The target is a putative transcriptional regulator from Pseudomonadota.

Target sequence: MNTQKKADKHLSQSTDCDATCPVQRTAKILDGKWTTLIVRDLIGGKKRYSELQRSLVGISPRLLAARLRLLEQHGMVIRTAYPTIPPTTEYELTPYGHGLTEIIEAMARFGAGIKRV

Starting binder sequence: SEEAEREALVAEADAFLSEGEALMHELERIVRRNPGNRRLRRAFERLQRKMDRLRDYYGYQLATGEFPLADLREIIRLARRAIVEIRRVIAAN

Folding the sequences together gives this model.
Amino acid sequence: MNTQKKADKHLSQSTDCDATCPVQRTAKILDGKWTTLIVRDLIGGKKRYSELQRSLVGISPRLLAARLRLLEQHGMVIRTAYPTIPPTTEYELTPYGHGLTEIIEAMARFGAGIKRV
Amino acid sequence: SEEAEREALVAEADAFLSEGEALMHELERIVRRNPGNRRLRRAFERLQRKMDRLRDYYGYQLATGEFPLADLREIIRLARRAIVEIRRVIAAN
């Protein structure tokens, strides 16, 4: 096996990138433009729903809520409801969700080098 | 039916809150172009707090899936009034 083939073996250990593929499992969590940006915003600490919507220019309220629900279902985000009047909600990354920080930072470093067209 | 009315009110609330967000971004740009205008900055901060409260309450409804019709109507009413206030401040500056 040549040197190039050995280097590629680590990245493609499964013969198919199916549902058990670690890259595909991560990609499913971060699917879509908005999910990575939501995670980016939460790296800095907990946020109210309105703070997230204001930061994510152009996201609809329903889409933001749907993306936050998916992140919560995957164990990446925890939602805390407060019994204020009216009631409010805050979101933050779980300890497990903070594992996404390196991925977001790598995306930012790579994106900074992409030539604009 | 009540379910159809709820769906229509949710769509309306979503639309008005999204419009208010867009207008607040426009107003923010005006505030940034006028950094010495304290009266304008205070108006912006007041309107942002008003919109944030409405958005946070609507976000709570979205997260729980509960959509009491009275609350939806109140959110819509207040959002529409806030939009009028935001537009007036934009027009004056």

Every verdict on binding here comes from a prediction, and the structures too are computed rather than measured.

What happens with tyrosine in place of Asp14, a residue on the binder's first helix that rests against the target's Pro61 and Arg62 and hydrogen bonds to the backbone of the latter? The replacement is predicted to be harmful, so the starting design remains the incumbent, the best so far, on which each candidate is built. Tyr14 keeps only the proline contact, while the binder's Val10 and Gln48 lose touch with the target's Arg62 and Arg54, respectively. The bulky ring probably fits poorly where a small polar group reached the backbone.

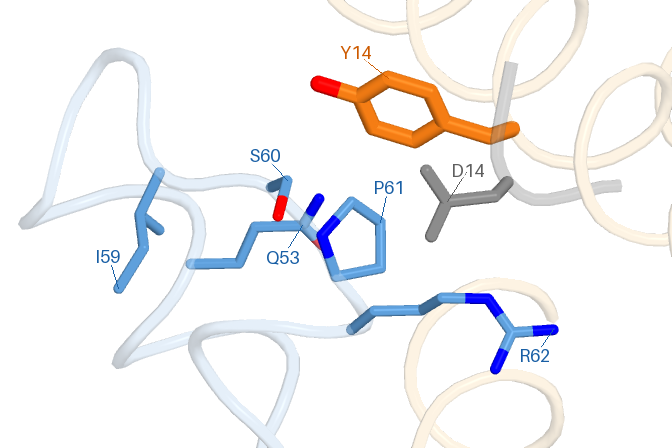
Tyrosine (orange) in place of Asp14 (gray), with the target's Gln53, Ile59, Ser60, Pro61 and Arg62 in blue. Only one of the repeated predictions is pictured each time, with dashes for its possible hydrogen bonds; the text follows the consensus of the predictions, so the two can differ.

How does the binder fare with tryptophan in place of Tyr58, which leans from the second helix onto the target's Pro61? This is predicted to be helpful, and the candidate becomes the incumbent. Trp58 meets the same proline, and the binder's Val10 and Asp14 actually lose contacts, so the contacts do not explain the gain. Perhaps the proline's nonpolar surface suits a ring without a hydroxyl.

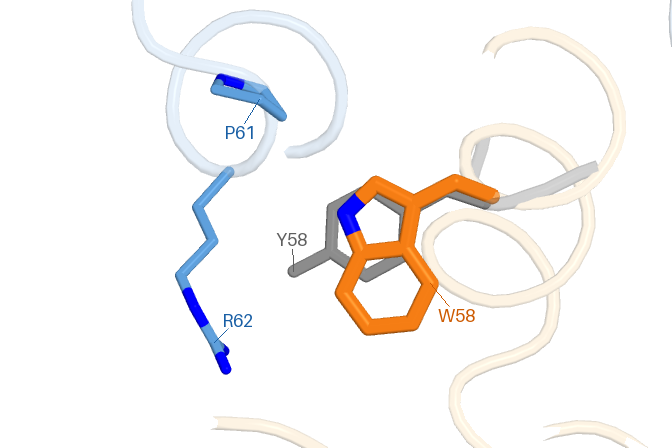
Tryptophan in place of Tyr58, with the target's Pro61 and Arg62.

On the incumbent's second helix, Tyr60 lies against the target's Pro87 and Thr89. What does arginine do in its place? It is predicted to be very harmful and is dropped. Arg60 makes neither contact and brings its positive charge near the target's Arg79. Lost aromatic packing and charge repulsion probably compound each other.

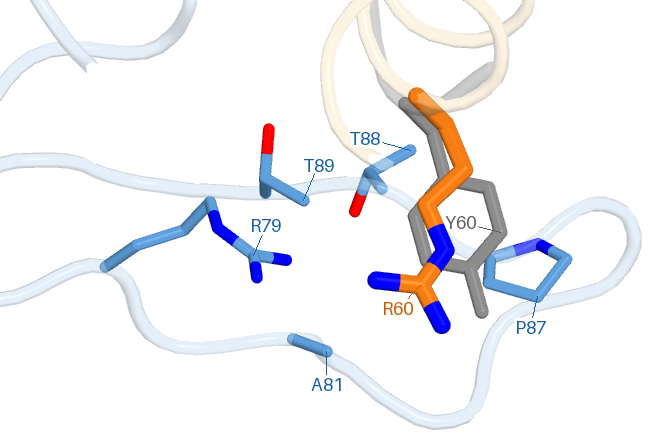
Arginine in place of Tyr60, with target residues including Arg79, Pro87 and Thr89.

What follows from phenylalanine in place of Tyr57, a second-helix residue that touches Pro86 in a target loop? The change is predicted to be harmless but brings no gain, so tyrosine stays. Phe57 covers the target's Pro86 and Pro87, while the binder's Ala63 loses its backbone hydrogen bond to the target's Arg69. The hydroxyl appears dispensable, as expected if the ring does the packing.

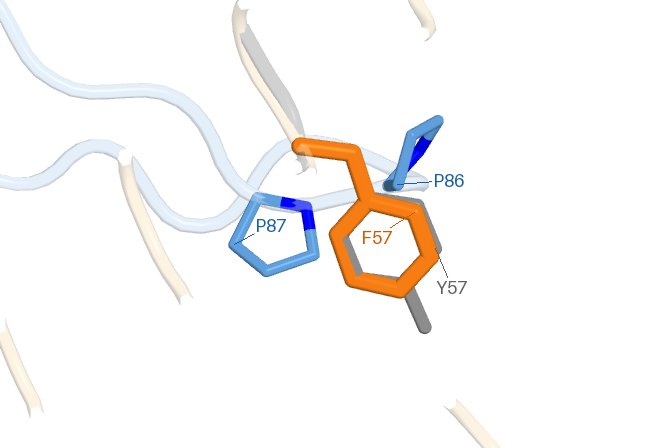
Phenylalanine in place of Tyr57, beside the target's Pro86 and Pro87.

Glu21, on the binder's first helix, hydrogen bonds to the target's Gln53. How does phenylalanine compare in its place? The predicted effect is neutral, and the incumbent stands. Phe21 lies against Gln53 instead of bonding to it, and the binder's Arg55 gains contact with the target's Arg54. Either the new packing makes up for the hydrogen bond, or that bond may have been worth little.

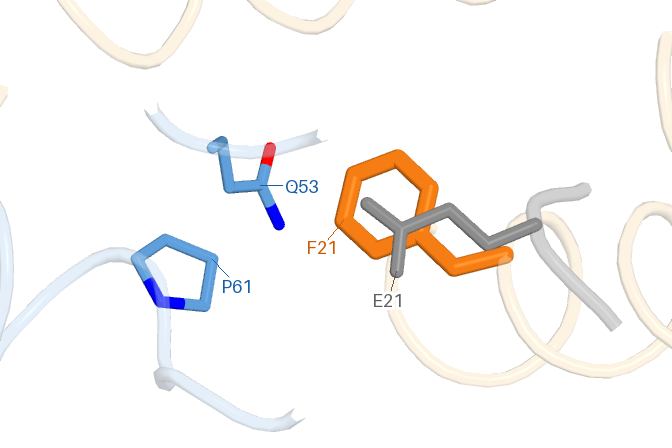
Phenylalanine in place of Glu21, with the target's Gln53 and Pro61.

What about glutamate in place of Ala63, the second-helix residue that touches the target's Arg79 and bonds through its backbone to the target's Arg69? Predicted to be harmful, this replacement is set aside. Glu63 forms a salt bridge with Arg79 and a hydrogen bond to the target's Tyr91, but it loses the backbone bond and approaches the target's negatively charged Glu72. Those costs, perhaps with that of partly burying a charge, seem to outweigh the new bonds.

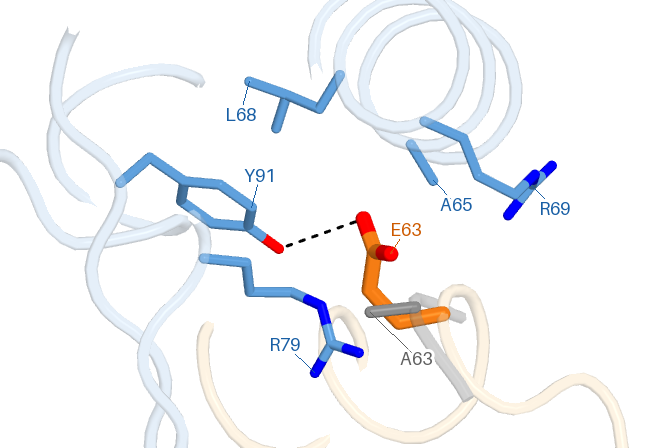
Glutamate in place of Ala63, with target residues including Arg69, Arg79 and Tyr91.

How does leucine serve in place of Tyr57, the binder's contact with the target's Pro86? It is predicted to be harmful, and tyrosine is retained. Leu57 still reaches the proline and the binder's Gln48 gains contact with the target's Arg54, but the binder's Asp56 no longer rests on the target's Arg48, and Ala63 of the binder loses its backbone bond. Phenylalanine lost that bond too without penalty, which suggests that a flat aromatic face matters here.

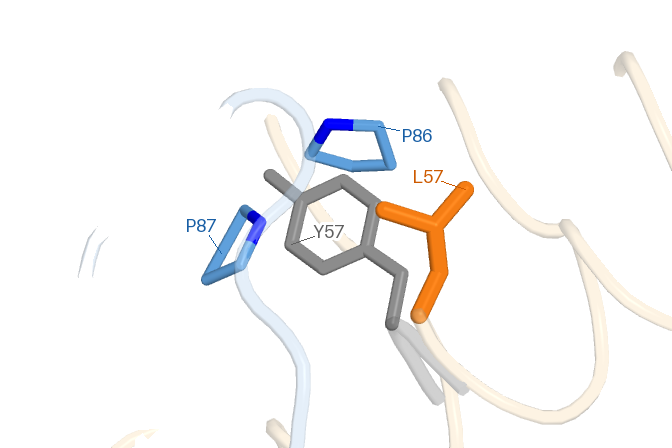
Leucine in place of Tyr57, beside the target's Pro86 and Pro87.

The binder's Asp56, on the second helix, sits among the target's Arg48, Ser50 and Thr88. It forms a salt bridge with that arginine and hydrogen bonds to the serine and to the target backbone at Tyr49 and Ser50. What comes of histidine in its place? The prediction is that this is very harmful, and the incumbent is kept. The candidate cannot be placed reliably on the target, so its contacts are unknown. A larger, mostly neutral ring presumably cannot reproduce the bonds of a compact carboxylate.

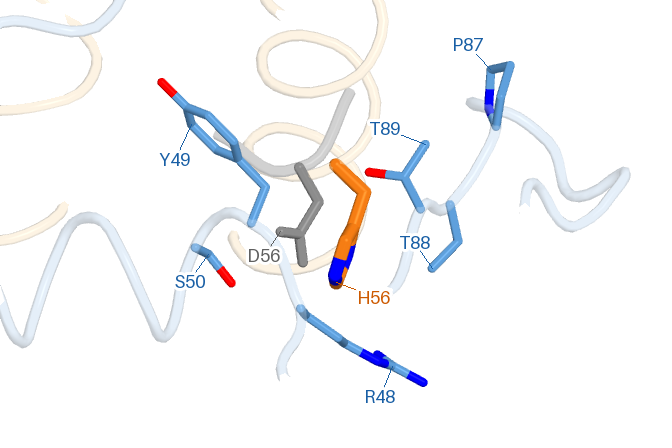
Histidine in place of Asp56, with target residues including Arg48, Tyr49, Ser50 and Thr88.

What is the effect of glutamine in place of Asp14, which in the incumbent only grazes the target's Pro61? This replacement is predicted to be harmless, though with no advantage it is not carried forward. Gln14 hydrogen bonds to the target's Arg62. A flexible polar side chain may fit here more easily than tyrosine, although the two were tried on different incumbents.

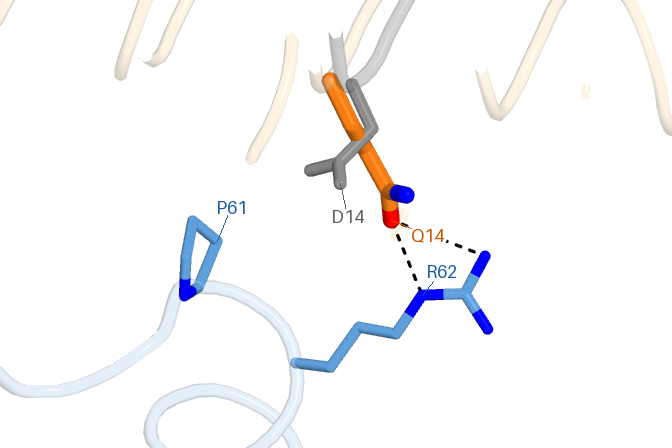
Glutamine in place of Asp14, with the target's Pro61 and Arg62.

How does a candidate do with serine in place of Glu21, the binder's hydrogen bond partner for the target's Gln53? Serine is predicted to be helpful and joins Trp58 in a new incumbent. Ser21 hardly reaches Gln53, but the binder's Asp14 recovers its contacts with the target's Pro61 and Arg62, including the backbone hydrogen bond, while the binder's Ala63 loses its bond to the target's Arg69. Since bulky phenylalanine made no difference, a small side chain may be what lets the first helix settle better.

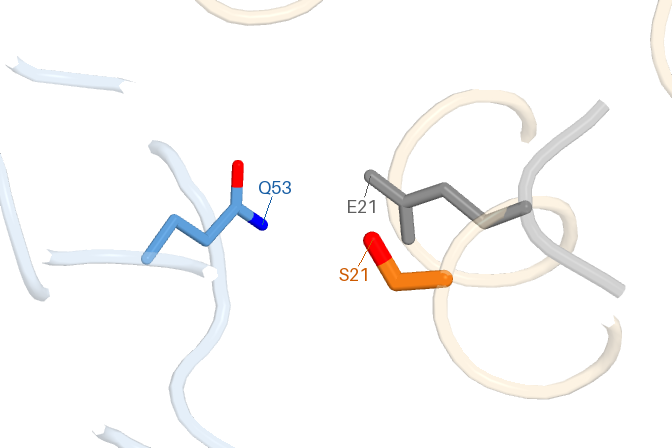
Serine in place of Glu21, with the target's Gln53.

What does tryptophan bring in place of Tyr57, which still rests on the target's Pro86? The result is predicted to be neutral, leaving the incumbent unchanged. Trp57 makes the same contact. With three aromatic residues performing alike and leucine falling behind, this loop seems to favor a ring without being particular about its size.

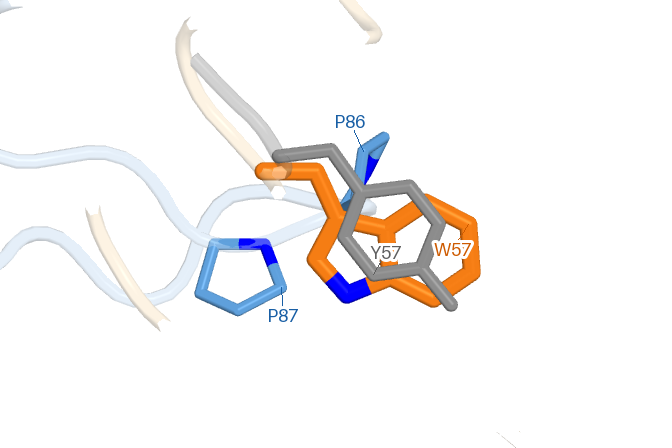
Tryptophan in place of Tyr57, beside the target's Pro86 and Pro87.

Leu62, on the binder's second helix, nestles against Pro61, Arg62 and Ala65 of a target helix, and its backbone bonds to the target's Arg69. What if glutamine takes its place? The replacement is predicted to be harmful, so leucine stays. Gln62 keeps only the alanine contact and the backbone bond. Elsewhere, the binder's Leu17 meets the target's Pro61, and the binder's Trp58 touches and hydrogen bonds to the target's Tyr49. These additions apparently cannot make up for leucine's nonpolar coverage.

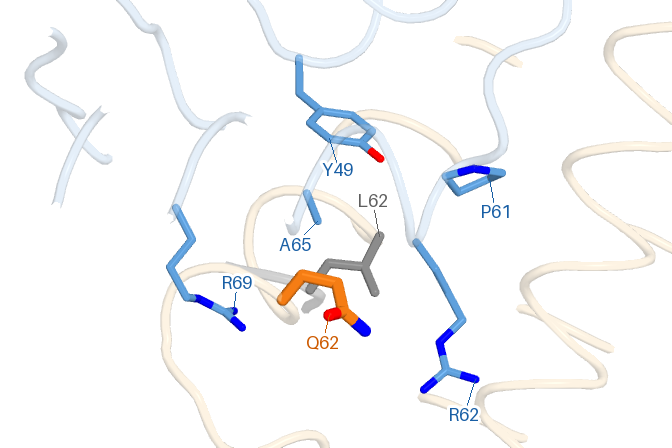
Glutamine in place of Leu62, with the target's Tyr49, Pro61, Arg62, Ala65 and Arg69.

And how does valine do in place of Leu62, facing the same three residues of the target helix? It too is predicted to be harmful and is discarded. Val62 touches only the target's Ala65 and lacks the backbone bond. The binder's Leu17 and Trp58 gain the same contacts as in the previous candidate, while its Tyr57 leaves the target's Pro86. Being nonpolar seems insufficient when the side chain is short and branches close to the backbone.

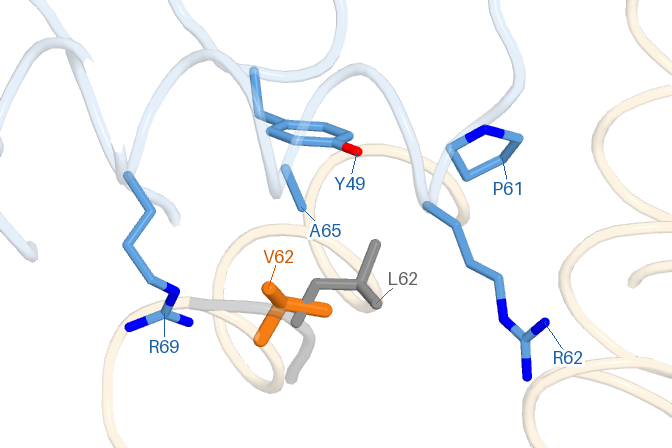
Valine in place of Leu62, with the target's Tyr49, Pro61, Arg62, Ala65 and Arg69.

What results from aspartate in place of Gln48, a second-helix residue lying against the target's Arg54? This is predicted to be very harmful, and the incumbent holds. Asp48 forms a salt bridge with the arginine, the binder's Tyr60 gains contact with the target's Thr89, and the binder's His25 parts from the target's Val57. These shifts do not readily explain so large a loss. Aspartate is short and a poor helix former, so it may strain the local fit.

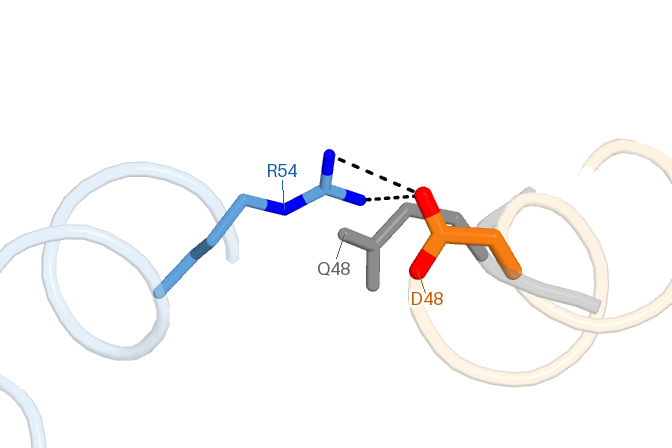
Aspartate in place of Gln48, with the target's Arg54.

Where does methionine rank in place of Leu62, which spans the target's Pro61, Arg62 and Ala65? It is predicted to be harmless, about level with leucine, which is kept. Met62 touches only the alanine and has no backbone bond. The binder's Leu17 and Trp58 again add their contacts, and its Asp14 leaves the target's Pro61. The pattern resembles those of glutamine and valine, so contacts alone do not separate the outcomes. Being both long and nonpolar may be what counts.

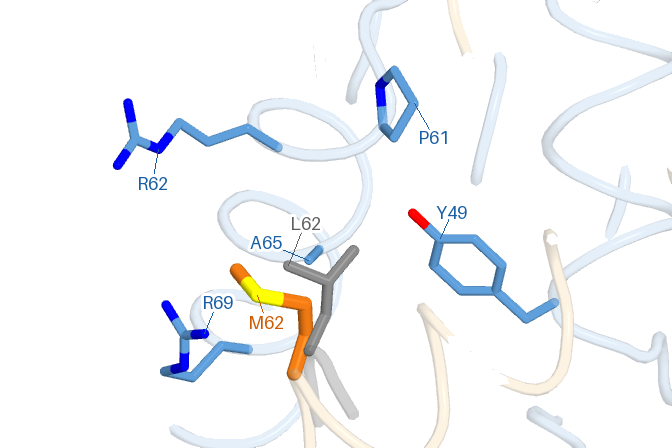
Methionine in place of Leu62, with the target's Tyr49, Pro61, Arg62, Ala65 and Arg69.

What happens with phenylalanine in place of Trp58, the binder's ring against the target's Pro61? The replacement is predicted to be helpful, and this candidate, which retains Ser21, takes over as incumbent. Phe58 keeps the proline contact. The binder's Ser21 and Arg55 both gain hydrogen bonds to the target's Gln53, while its Asp14 slips off the proline. A ring with no polar group may suit this spot better than either tyrosine or tryptophan, and may allow nearby residues to align.

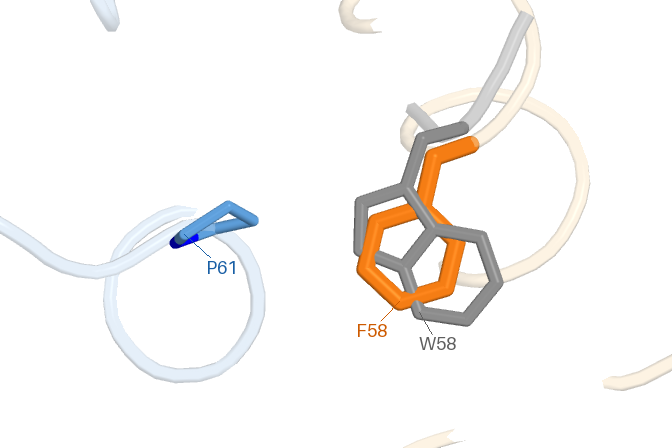
Phenylalanine in place of Trp58, with the target's Pro61.

How does glutamate fare in place of Gln48, still alongside the target's Arg54? The change is predicted to be neutral, so glutamine remains. Glu48 rests on the arginine without forming a salt bridge, and the binder's Asp14 regains the target's Pro61. Glutamate has aspartate's charge and glutamine's length, which suggests that aspartate's trouble lies in its reach or its effect on the helix.

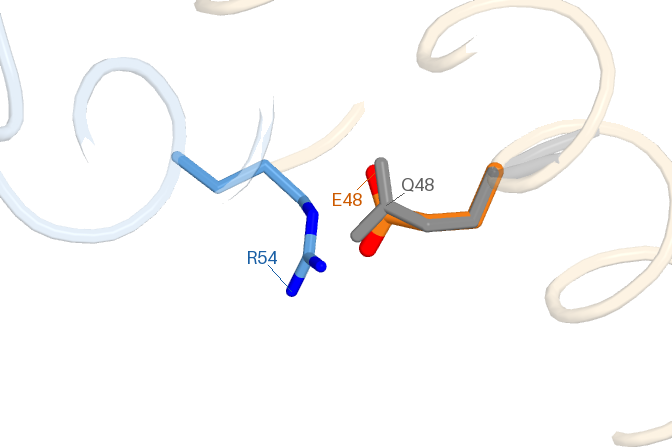
Glutamate in place of Gln48, with the target's Arg54.

The best design in the series has serine in place of Glu21 and phenylalanine in place of Tyr58. It is predicted to bind far better than the start, with a confidently modelled interface.

Final binder sequence: SEEAEREALVAEADAFLSEGSALMHELERIVRRNPGNRRLRRAFERLQRKMDRLRDYFGYQLATGEFPLADLREIIRLARRAIVEIRRVIAAN

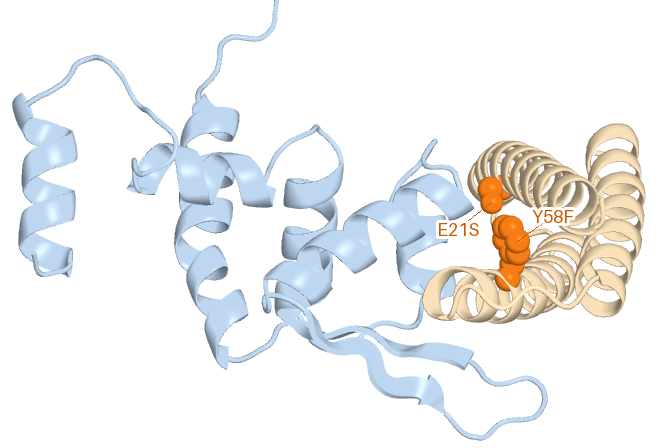
The whole final complex, with the target in pale blue, the binder in pale orange and the binder's Ser21 and Phe58 side chains as orange spheres.

The predictions favor a binder whose second helix carries most of the interface. They call for aspartate at position 56, bonding to the target's Ser50 and its backbone, and tyrosine at 60, lying on the target's Pro87 and Thr89. Around these, the target's prolines are best met by an aromatic ring at binder position 57, phenylalanine at 58, and a long nonpolar residue, leucine or methionine, at 62. Glutamine or glutamate suits binder position 48, and alanine does better than glutamate at 63. On the first helix, the predictions favor a small serine at 21 and a polar aspartate or glutamine at 14.

They disfavor histidine at binder position 56, arginine at 60 near the target's Arg79, tyrosine at 14, leucine at 57, and short or polar side chains at 62. They also caution against adding an acid simply because a target arginine is close: aspartate at 48 and glutamate at 63 each gain a salt bridge, yet both are predicted to weaken binding.